Designing a minibinder against human immunoglobulin superfamily member 10

The target was an Ig-like C2-type domain of human immunoglobulin superfamily member 10. The binding site lay mostly on its beta strands, where a hydrophobic patch was bordered by charged and polar side chains.

Target sequence: PPLINGLYTNRTVIKATAVRHSKKHFDCRAEGTPSPEVMWIMPDNIFLTAPYYGSRITVHKNGTLEIRNVRLSDSADFICVARNEGGESVLVVQLEVL

Starting design, a helical minibinder of 63 residues: SVEAELEKMSLEEALRLLDRVAANMPAVREHIRRQVAKRGSDEAARQELIRILAQLIEWVSRQ

The predicted pose of the binder on its target:
């Protein structure tokens, strides 16, 4: 299965905080052979495949999720999935916005 | 289309399809089942699951 941020992980949960109106990044740098594809499952269950370029939300080609102008409503779980033919790895980010 | 075929499924059929499509992605499967279970009616759960399945199937198909 792919590595995420250098680790084999299937259910790693990290907790993060962000201040309202700021910009926040969450790394999900996947490594593997074949090269893995990265997808983020957003709190509203919209799937964003890297790369994605929205007005507030970017998923960079390397898998990093960027949230600009963070809002209180962004307090939620964000799930990164890295997948190739060899399997999947999953990172859960629990964001609390202050 | 995939979306048209999915729209014909009952909630039970859609859940069985989720289990098959995400057989190798247990954390994704568990997350989706939890989100769907939060809905206030079976029809709301079905509609959300169908939308999720369409996206998941497309993503898996590109691998």
């Amino acid at each position: 299965p792919p590595l995420i941020n250098g680790l084999y992980t299937n259910r790693t949960v990290i907790k993060a905080t962000a201040v309202r109106h700021s910009k926040k990044h969450f790394d999900c740098r996947a490594e593997g052979t074949p090269s893995p594809e990265v997808m983020w499952i957003m709190p509203d269950n919209i799937f964003l495949t890297a790369p994605y370029y929205g007005s507030r939300i970017t998923v960079h080609k390397n898998g990093t999720l960027e949230i600009r102008n963070v809002r209180l409503s962004d307090s939620a779980d964000f799930i990164c999935v890295a997948r190739n033919e060899g399997g999947e790895s999953v990172l859960v980010v629990q964001l609390e916005v202050l | 289309s995939v979306e048209a075929e999915l729209e014909k499924m009952s909630l039970e059929e859609a859940l069985r399809l989720l289990d098959r499509v995400a057989a190798n992605m247990p954390a994704v499967r568990e997350h989706i089942r939890r989100q769907v279970a939060k809905r206030g009616s079976d029809e709301a759960a079905r509609q959300e699951l169908i939308r999720i399945l369409a996206q998941l199937i497309e993503w898996v198909s590109r691998q």

All structures and binding changes described here were computed, not measured.

At the start, the binder's third and fourth helices covered the target's Met39, Ile41, Phe47, Ile79 and Val81, and the interface extended to the target's polar Arg11, Glu37, Asn45, Arg83 and Glu88. Each variant was built from, and compared with, the current lead, meaning the best design up to that point.

Variant 1. Phenylalanine went in place of Trp59, a residue of the binder's fourth helix that lay against the target's Glu37, Met39, Val81 and Arg83. Predicted binding was stronger, and this became the current lead. Phe59 kept the same neighbours, while the binder's Pro26 reached target Asn10 and its Arg62 settled against target Glu37. The smaller ring may have covered this surface adequately while letting nearby residues fit more closely.

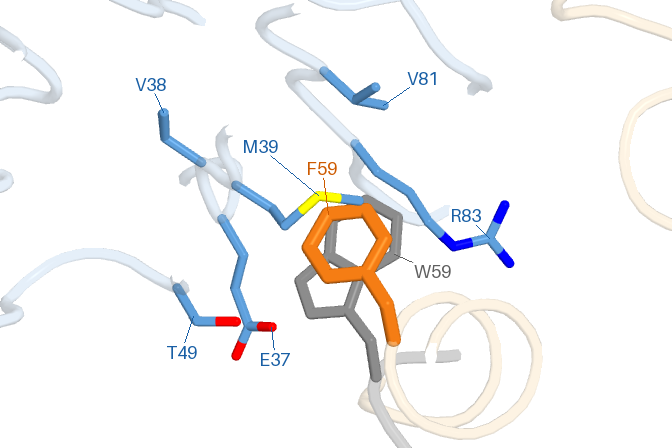
Phenylalanine (orange, the new side chain) in place of binder Trp59 (gray, the old one), with target residues including Glu37, Met39, Val81 and Arg83 in blue. Dashes in these pictures mark polar contacts in a single prediction; only those that persist from model to model count as bonds in the text.

Variant 2. The binder received glutamine in place of Val60, a fourth-helix residue that touched target Arg83 and hydrogen-bonded to it through the backbone. This variant was expected to be a weaker binder, so valine stayed. Gln60 preserved those contacts and added a hydrogen bond to target Glu88, but binder Pro26 left target Asn10. The new bond perhaps did not repay the cost of taking a flexible, polar side chain out of water.

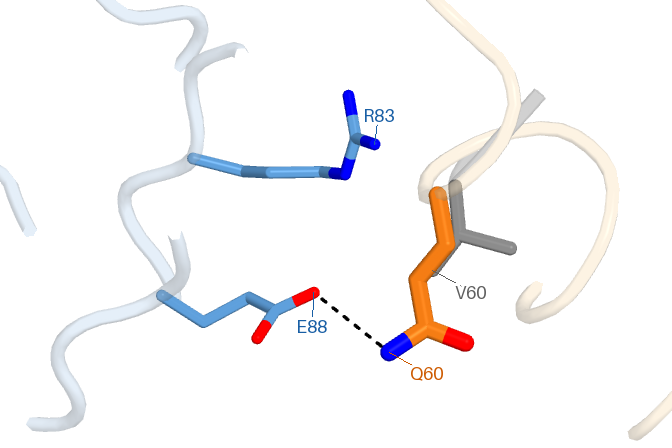
Glutamine in place of binder Val60, with target Arg83 and Glu88.

Variant 3. Lysine was tried in place of Met25, which sat in the loop before the binder's third helix and rested on target Glu88 and Val90. Predicted binding was far weaker, and the change was dropped. The binder could not be placed reliably, leaving no new contacts to inspect. A charged tip was probably ill suited to a position beside the target's hydrophobic Val90, even with a glutamate nearby.

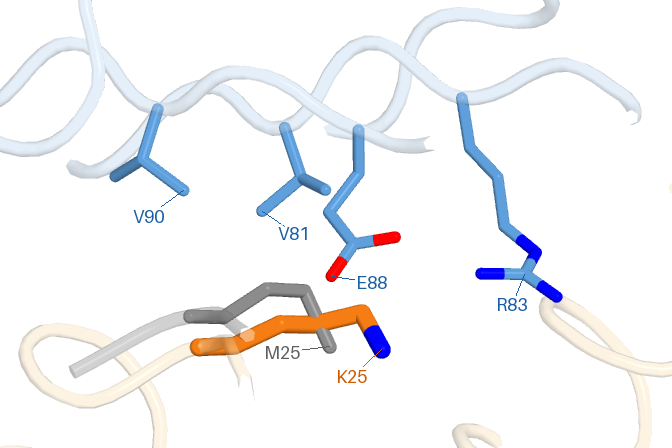
Lysine in place of binder Met25, with target Val81, Arg83, Glu88 and Val90.

Variant 4. This variant had lysine in place of Arg39, in the loop between the binder's third and fourth helices, where the arginine had no lasting contact with the target. It was expected to be a stronger binder and took over as the current lead. Lys39 retained the positive charge and likewise formed no steady contact, so the interface did not explain the gain.

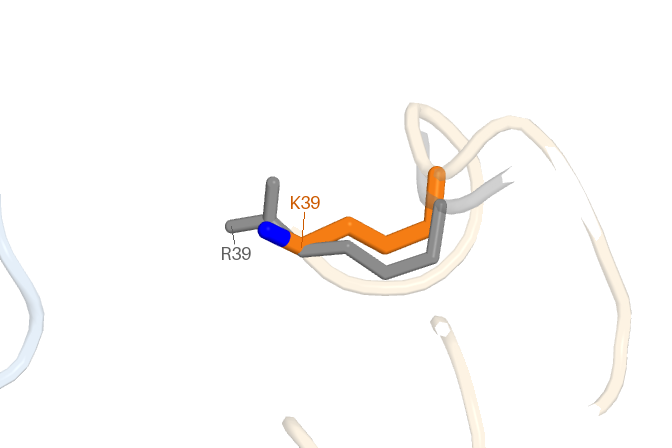
Lysine in place of binder Arg39, with no target residue near enough to draw.

Variant 5. In the binder's second helix, arginine went in place of Leu11, which had no regular partner on the target. Predicted binding weakened, and leucine was retained. The arginine found no partner either. Elsewhere, binder Glu30 lost its salt bridge to the target's own Arg11, while binder Arg51 gained contacts with target Asn45. The effect was presumably indirect, perhaps through altered packing of the binder's helices.

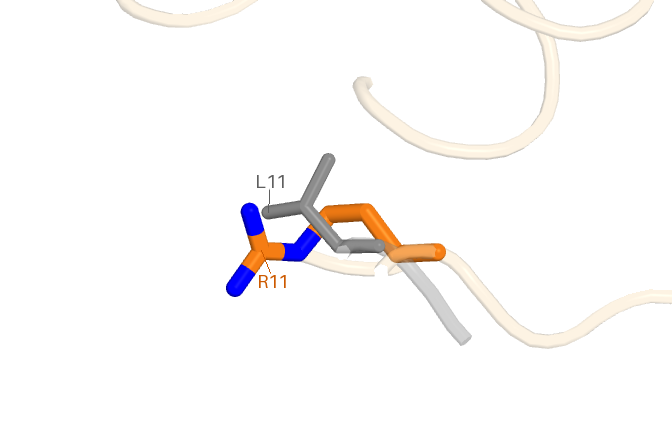
Arginine in place of binder Leu11, with no target residue close enough to show.

Variant 6. Histidines went in place of the binder's Gln35, Gln55 and Arg62. Gln35, on the third helix, had only grazed target Pro43 and Asn45. On the fourth, Gln55 had leaned on target Phe47 and hydrogen-bonded to the backbone of Asn45 and Phe47, while Arg62 had formed a salt bridge with target Glu37. The combination was expected to be a much weaker binder and was set aside. His35 hydrogen-bonded to target Asn45, and His62 to target Glu37 and Arg83, but the salt bridge and Gln55's backbone bonds were gone. Histidine, compact and usually uncharged, probably could not reproduce them, although no single change could be blamed.

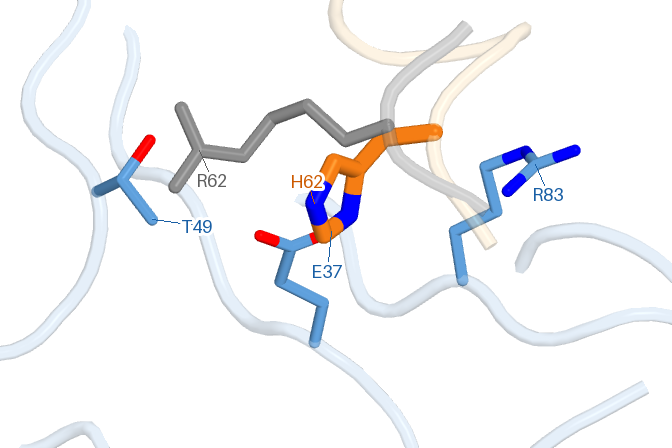
Histidine in place of binder Arg62, with target Glu37, Thr49 and Arg83.

Variant 7. The binder's fourth helix took lysine in place of Leu56, which touched target Phe47, and valine in place of Arg62, the salt-bridge partner of target Glu37. Predicted binding fell sharply, and neither change was kept. No dependable arrangement of the complex emerged. Putting a charge against the hydrophobic patch, removing a charge pair, or both could have been responsible.

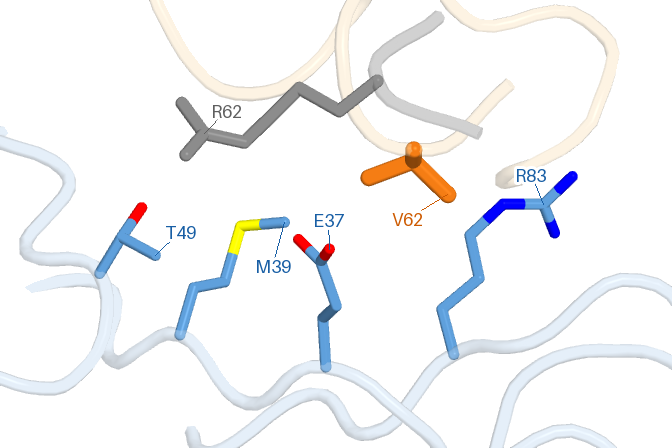
Valine in place of binder Arg62, with target Glu37, Met39, Thr49 and Arg83.

Variant 8. Here the binder carried isoleucine in place of Val28 and tyrosine in place of His31, both on the third helix, plus leucine in place of Val60. On the target, Val28 had touched Ile41 and Val90, His31 had touched Ile79, and Val60 had met Arg83. The current lead stood, because predicted binding was far weaker. Tyr31 added contact with target Ile41 and a hydrogen bond to Asn45. Ile28 moved onto target Val81, which binder Phe59 no longer reached, and Leu60 lacked the backbone bond to target Arg83. Together, the larger side chains may have crowded the interface.

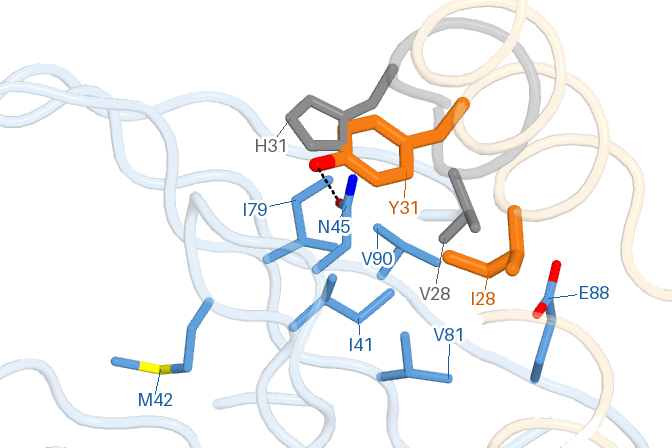
Tyrosine in place of binder His31 and isoleucine in place of Val28, with target residues including Ile41, Asn45, Ile79 and Val81.

Variant 9. Glycine in place of Ala22, a second-helix residue without steady target contact, was paired with tyrosine in place of the binder's His31, which lay on target Ile79. The result was expected to be a stronger binder, and both changes entered the current lead. Tyr31 again spanned target Ile41 and Ile79 and hydrogen-bonded to Asn45, a natural use of an aromatic ring with a polar tip. Gly22 had no steady partner, but nearby Asn24 gained hydrogen bonds to target Arg83 and the backbone of Asn84 and Glu85, while a few packing contacts lapsed. Glycine may have let the binder's loop rearrange, though neither change was tested alone. Evidently, tyrosine by itself did not account for variant 8.

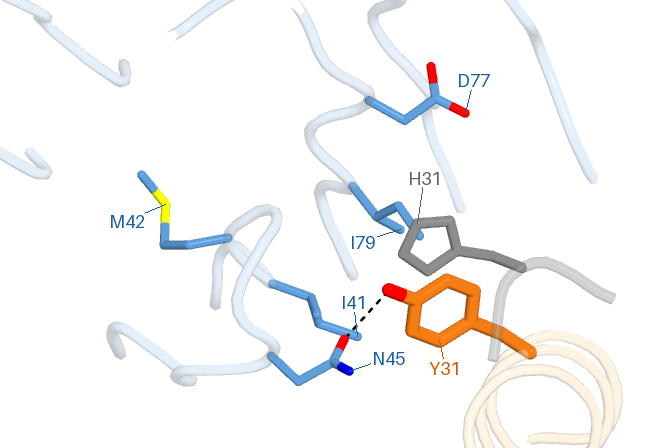
Tyrosine in place of binder His31, with target residues including Ile41, Asn45 and Ile79.

Variant 10. Alanine went in place of Glu30, which extended from the binder's third helix to form a salt bridge with target Arg11. Predicted binding was weaker, so glutamate remained. Ala30 made no lasting contact, and the loss of an attractive charge near the arginine was the likeliest cause.

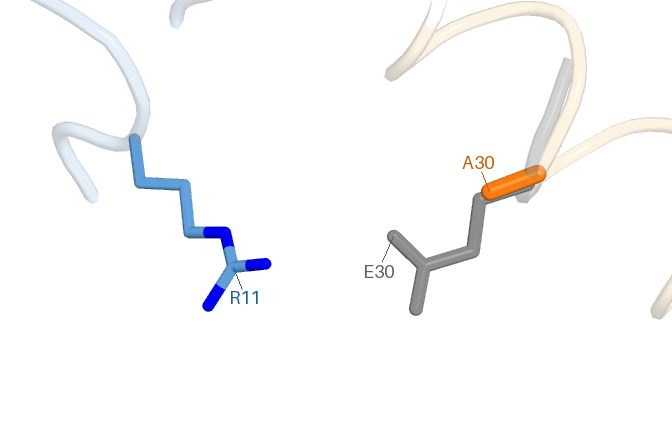
Alanine in place of binder Glu30, with target Arg11.

Variant 11. The binder's loop received arginine in place of Met25, which by now lay against target Arg83 and Glu88. Expected to be a weaker binder, this variant was not carried forward. Arg25 formed a salt bridge with target Glu37 but sat close to the like charge of target Arg83. The binder shifted, and its Asn24 lost its hydrogen bonds. Repulsion and displacement probably outweighed the new pairing, consistent with lysine's poor showing here.

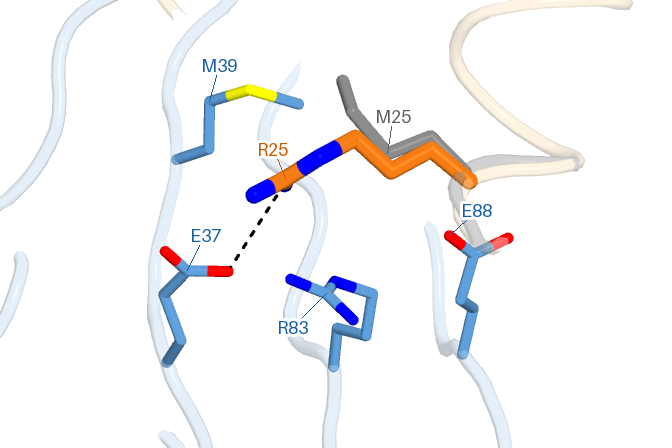
Arginine in place of binder Met25, with the earlier binder overlaid on the new pose beside target Glu37, Met39, Arg83 and Glu88.

Variant 12. Tyrosine was put in place of Glu48, on the binder's fourth helix, where the glutamate hydrogen-bonded to target Asn45. Predicted binding was much weaker, and the change was discarded. With no trustworthy structure for the complex, the reason remained uncertain, but a bulky ring may have fitted poorly at this polar edge.

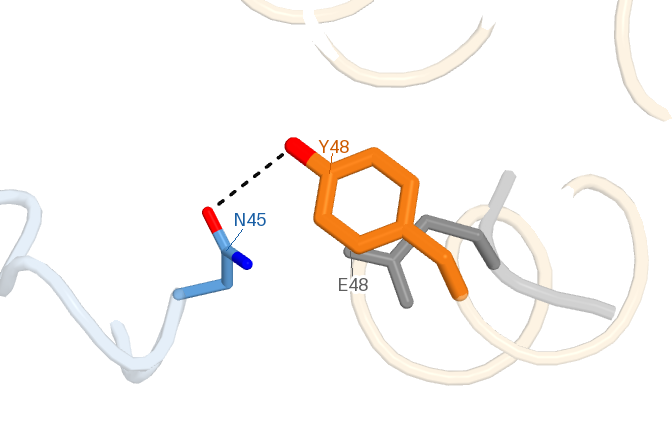
Tyrosine in place of binder Glu48, with target Asn45.

Variant 13. The binder took phenylalanine in place of Gln35, histidine in place of Arg62 and methionine in place of the terminal Gln63. Gln35 had hydrogen-bonded to target Asn45, Arg62 had paired with target Glu37 and touched Thr49, and Gln63 had touched target Glu37 and hydrogen-bonded to Arg83. This was expected to be a far weaker binder, and the current lead was unchanged. Its position on the target could not be settled. Disrupting several polar interactions at once was a plausible cause, but their contributions could not be separated.

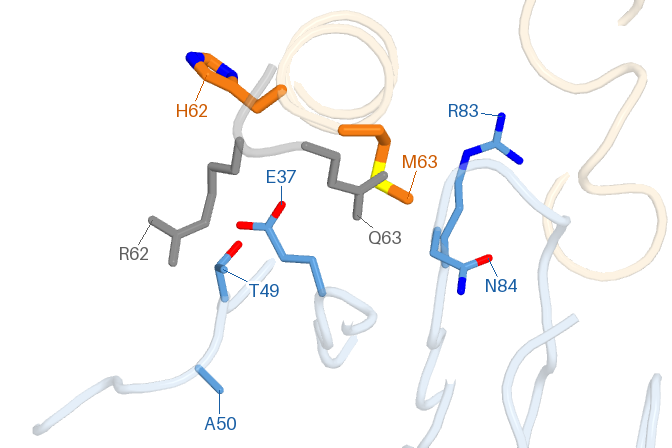
Methionine in place of binder Gln63 and histidine in place of Arg62, with target residues including Glu37, Thr49 and Arg83.

Variant 14. Phenylalanine went in place of the binder's Met25, with leucines in place of Ile52 and Val60. Met25 had contacted target Arg83 and Glu88, fourth-helix Ile52 target Asn45 and Phe47, and Val60 target Arg83. Predicted binding dropped steeply, and the set was rejected. Each replacement kept its predecessor's partners, and Leu60 added a backbone bond to target Arg83, yet binder Asn24 lost its hydrogen bonds. Extra bulk around Arg83 may have displaced the binder's loop.

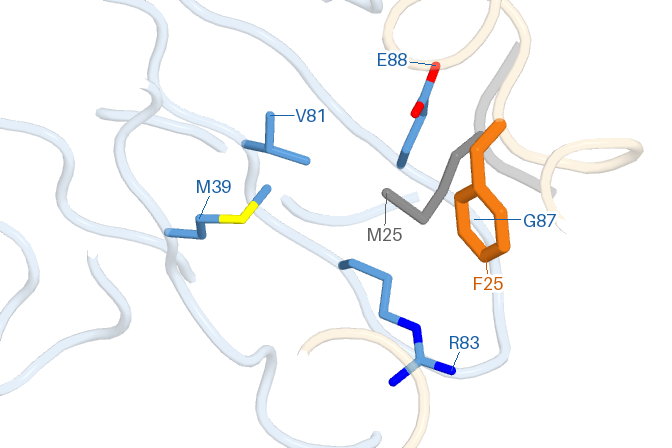
Phenylalanine in place of binder Met25, with target residues including Val81, Arg83 and Glu88.

Variant 15. Asparagine was tried in place of Arg51, which reached from the binder's fourth helix to hydrogen-bond with the backbone of target Asp44. Arginine was kept, as predicted binding was far weaker without it. Asn51 had no steady contact, probably because it was too short. Binder Asn24 also lost contact with target Asn84, Glu85 and Gly87, suggesting that the disturbance spread across the interface.

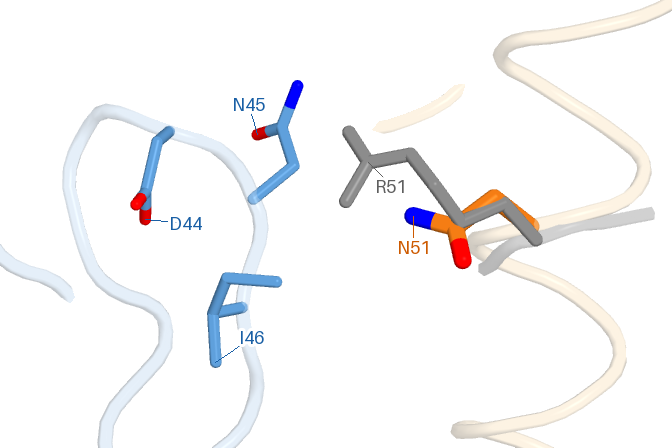
Asparagine in place of binder Arg51, with target Asp44, Asn45 and Ile46.

Variant 16. The binder carried glutamate in place of Leu15, asparagine in place of Ala27 and leucine in place of Ile52. Second-helix Leu15 had no steady partner, third-helix Ala27 touched target Arg11 and made a backbone hydrogen bond to Glu88, and Ile52 lay on target Asn45 and Phe47. Predicted binding was stronger, and all three changes were kept. Asn27 added hydrogen bonds to target Glu88 and the backbone of Asn10, and reached Val90. Leu52 retained the old partners, and Glu15 had none. Binder Ile32 met target Phe47, while the binder's Glu30 salt bridge and Glu48 hydrogen bond lapsed. Asn27's amide offered the most visible explanation, though it was not tested alone.

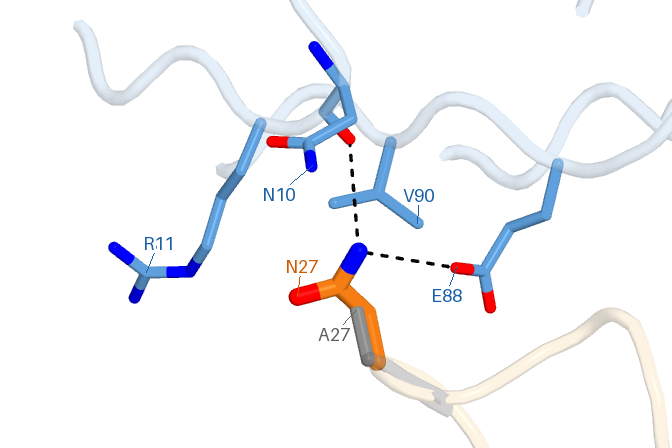
Asparagine in place of binder Ala27, with target Asn10, Arg11, Glu88 and Val90.

Variant 16 was the best design overall and was expected to be a far stronger binder than the start. It differed from the starting design by Glu15, Gly22, Asn27, Tyr31, Lys39, Leu52 and Phe59.

Final sequence: SVEAELEKMSLEEAERLLDRVGANMPNVREYIRRQVAKKGSDEAARQELIRLLAQLIEFVSRQ

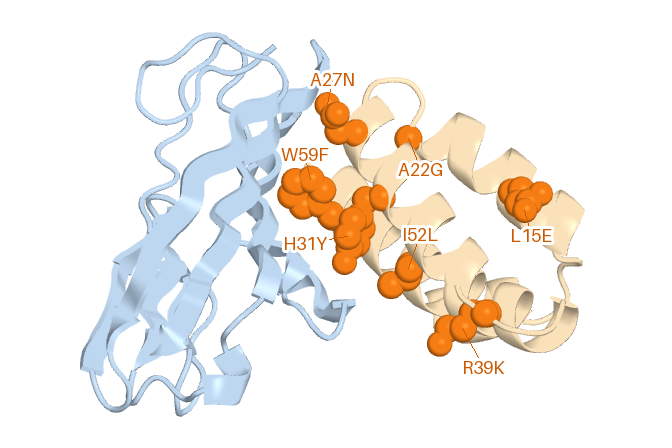
The whole final complex, with the target in pale blue, the binder in pale orange and side chains that differ from the start as orange spheres.

Over the target's hydrophobic patch, the predictions favored closely fitted binder side chains: phenylalanine rather than tryptophan at 59, leucine or isoleucine at 52, and, together with Gly22, tyrosine at 31. Met25, Val28 and Val60 outlasted every replacement tried. Around the patch, they favored polar binder residues with suitable reach, notably Arg51 toward target Asp44 and Glu30 toward target Arg11, although neither contact persisted in the final model. Support for the binder's Asn27 at target Glu88, Gln55 along the target backbone and Arg62 at target Glu37 came only from combined changes.

The predictions disfavored positive charge at binder position 25, glutamine at 60, tyrosine at 48, and changes that pulled Asn24 away from its hydrogen bonds. Several variants gained a local bond and still had weaker predicted binding, so a new contact was best judged by what happened to the rest of the interface.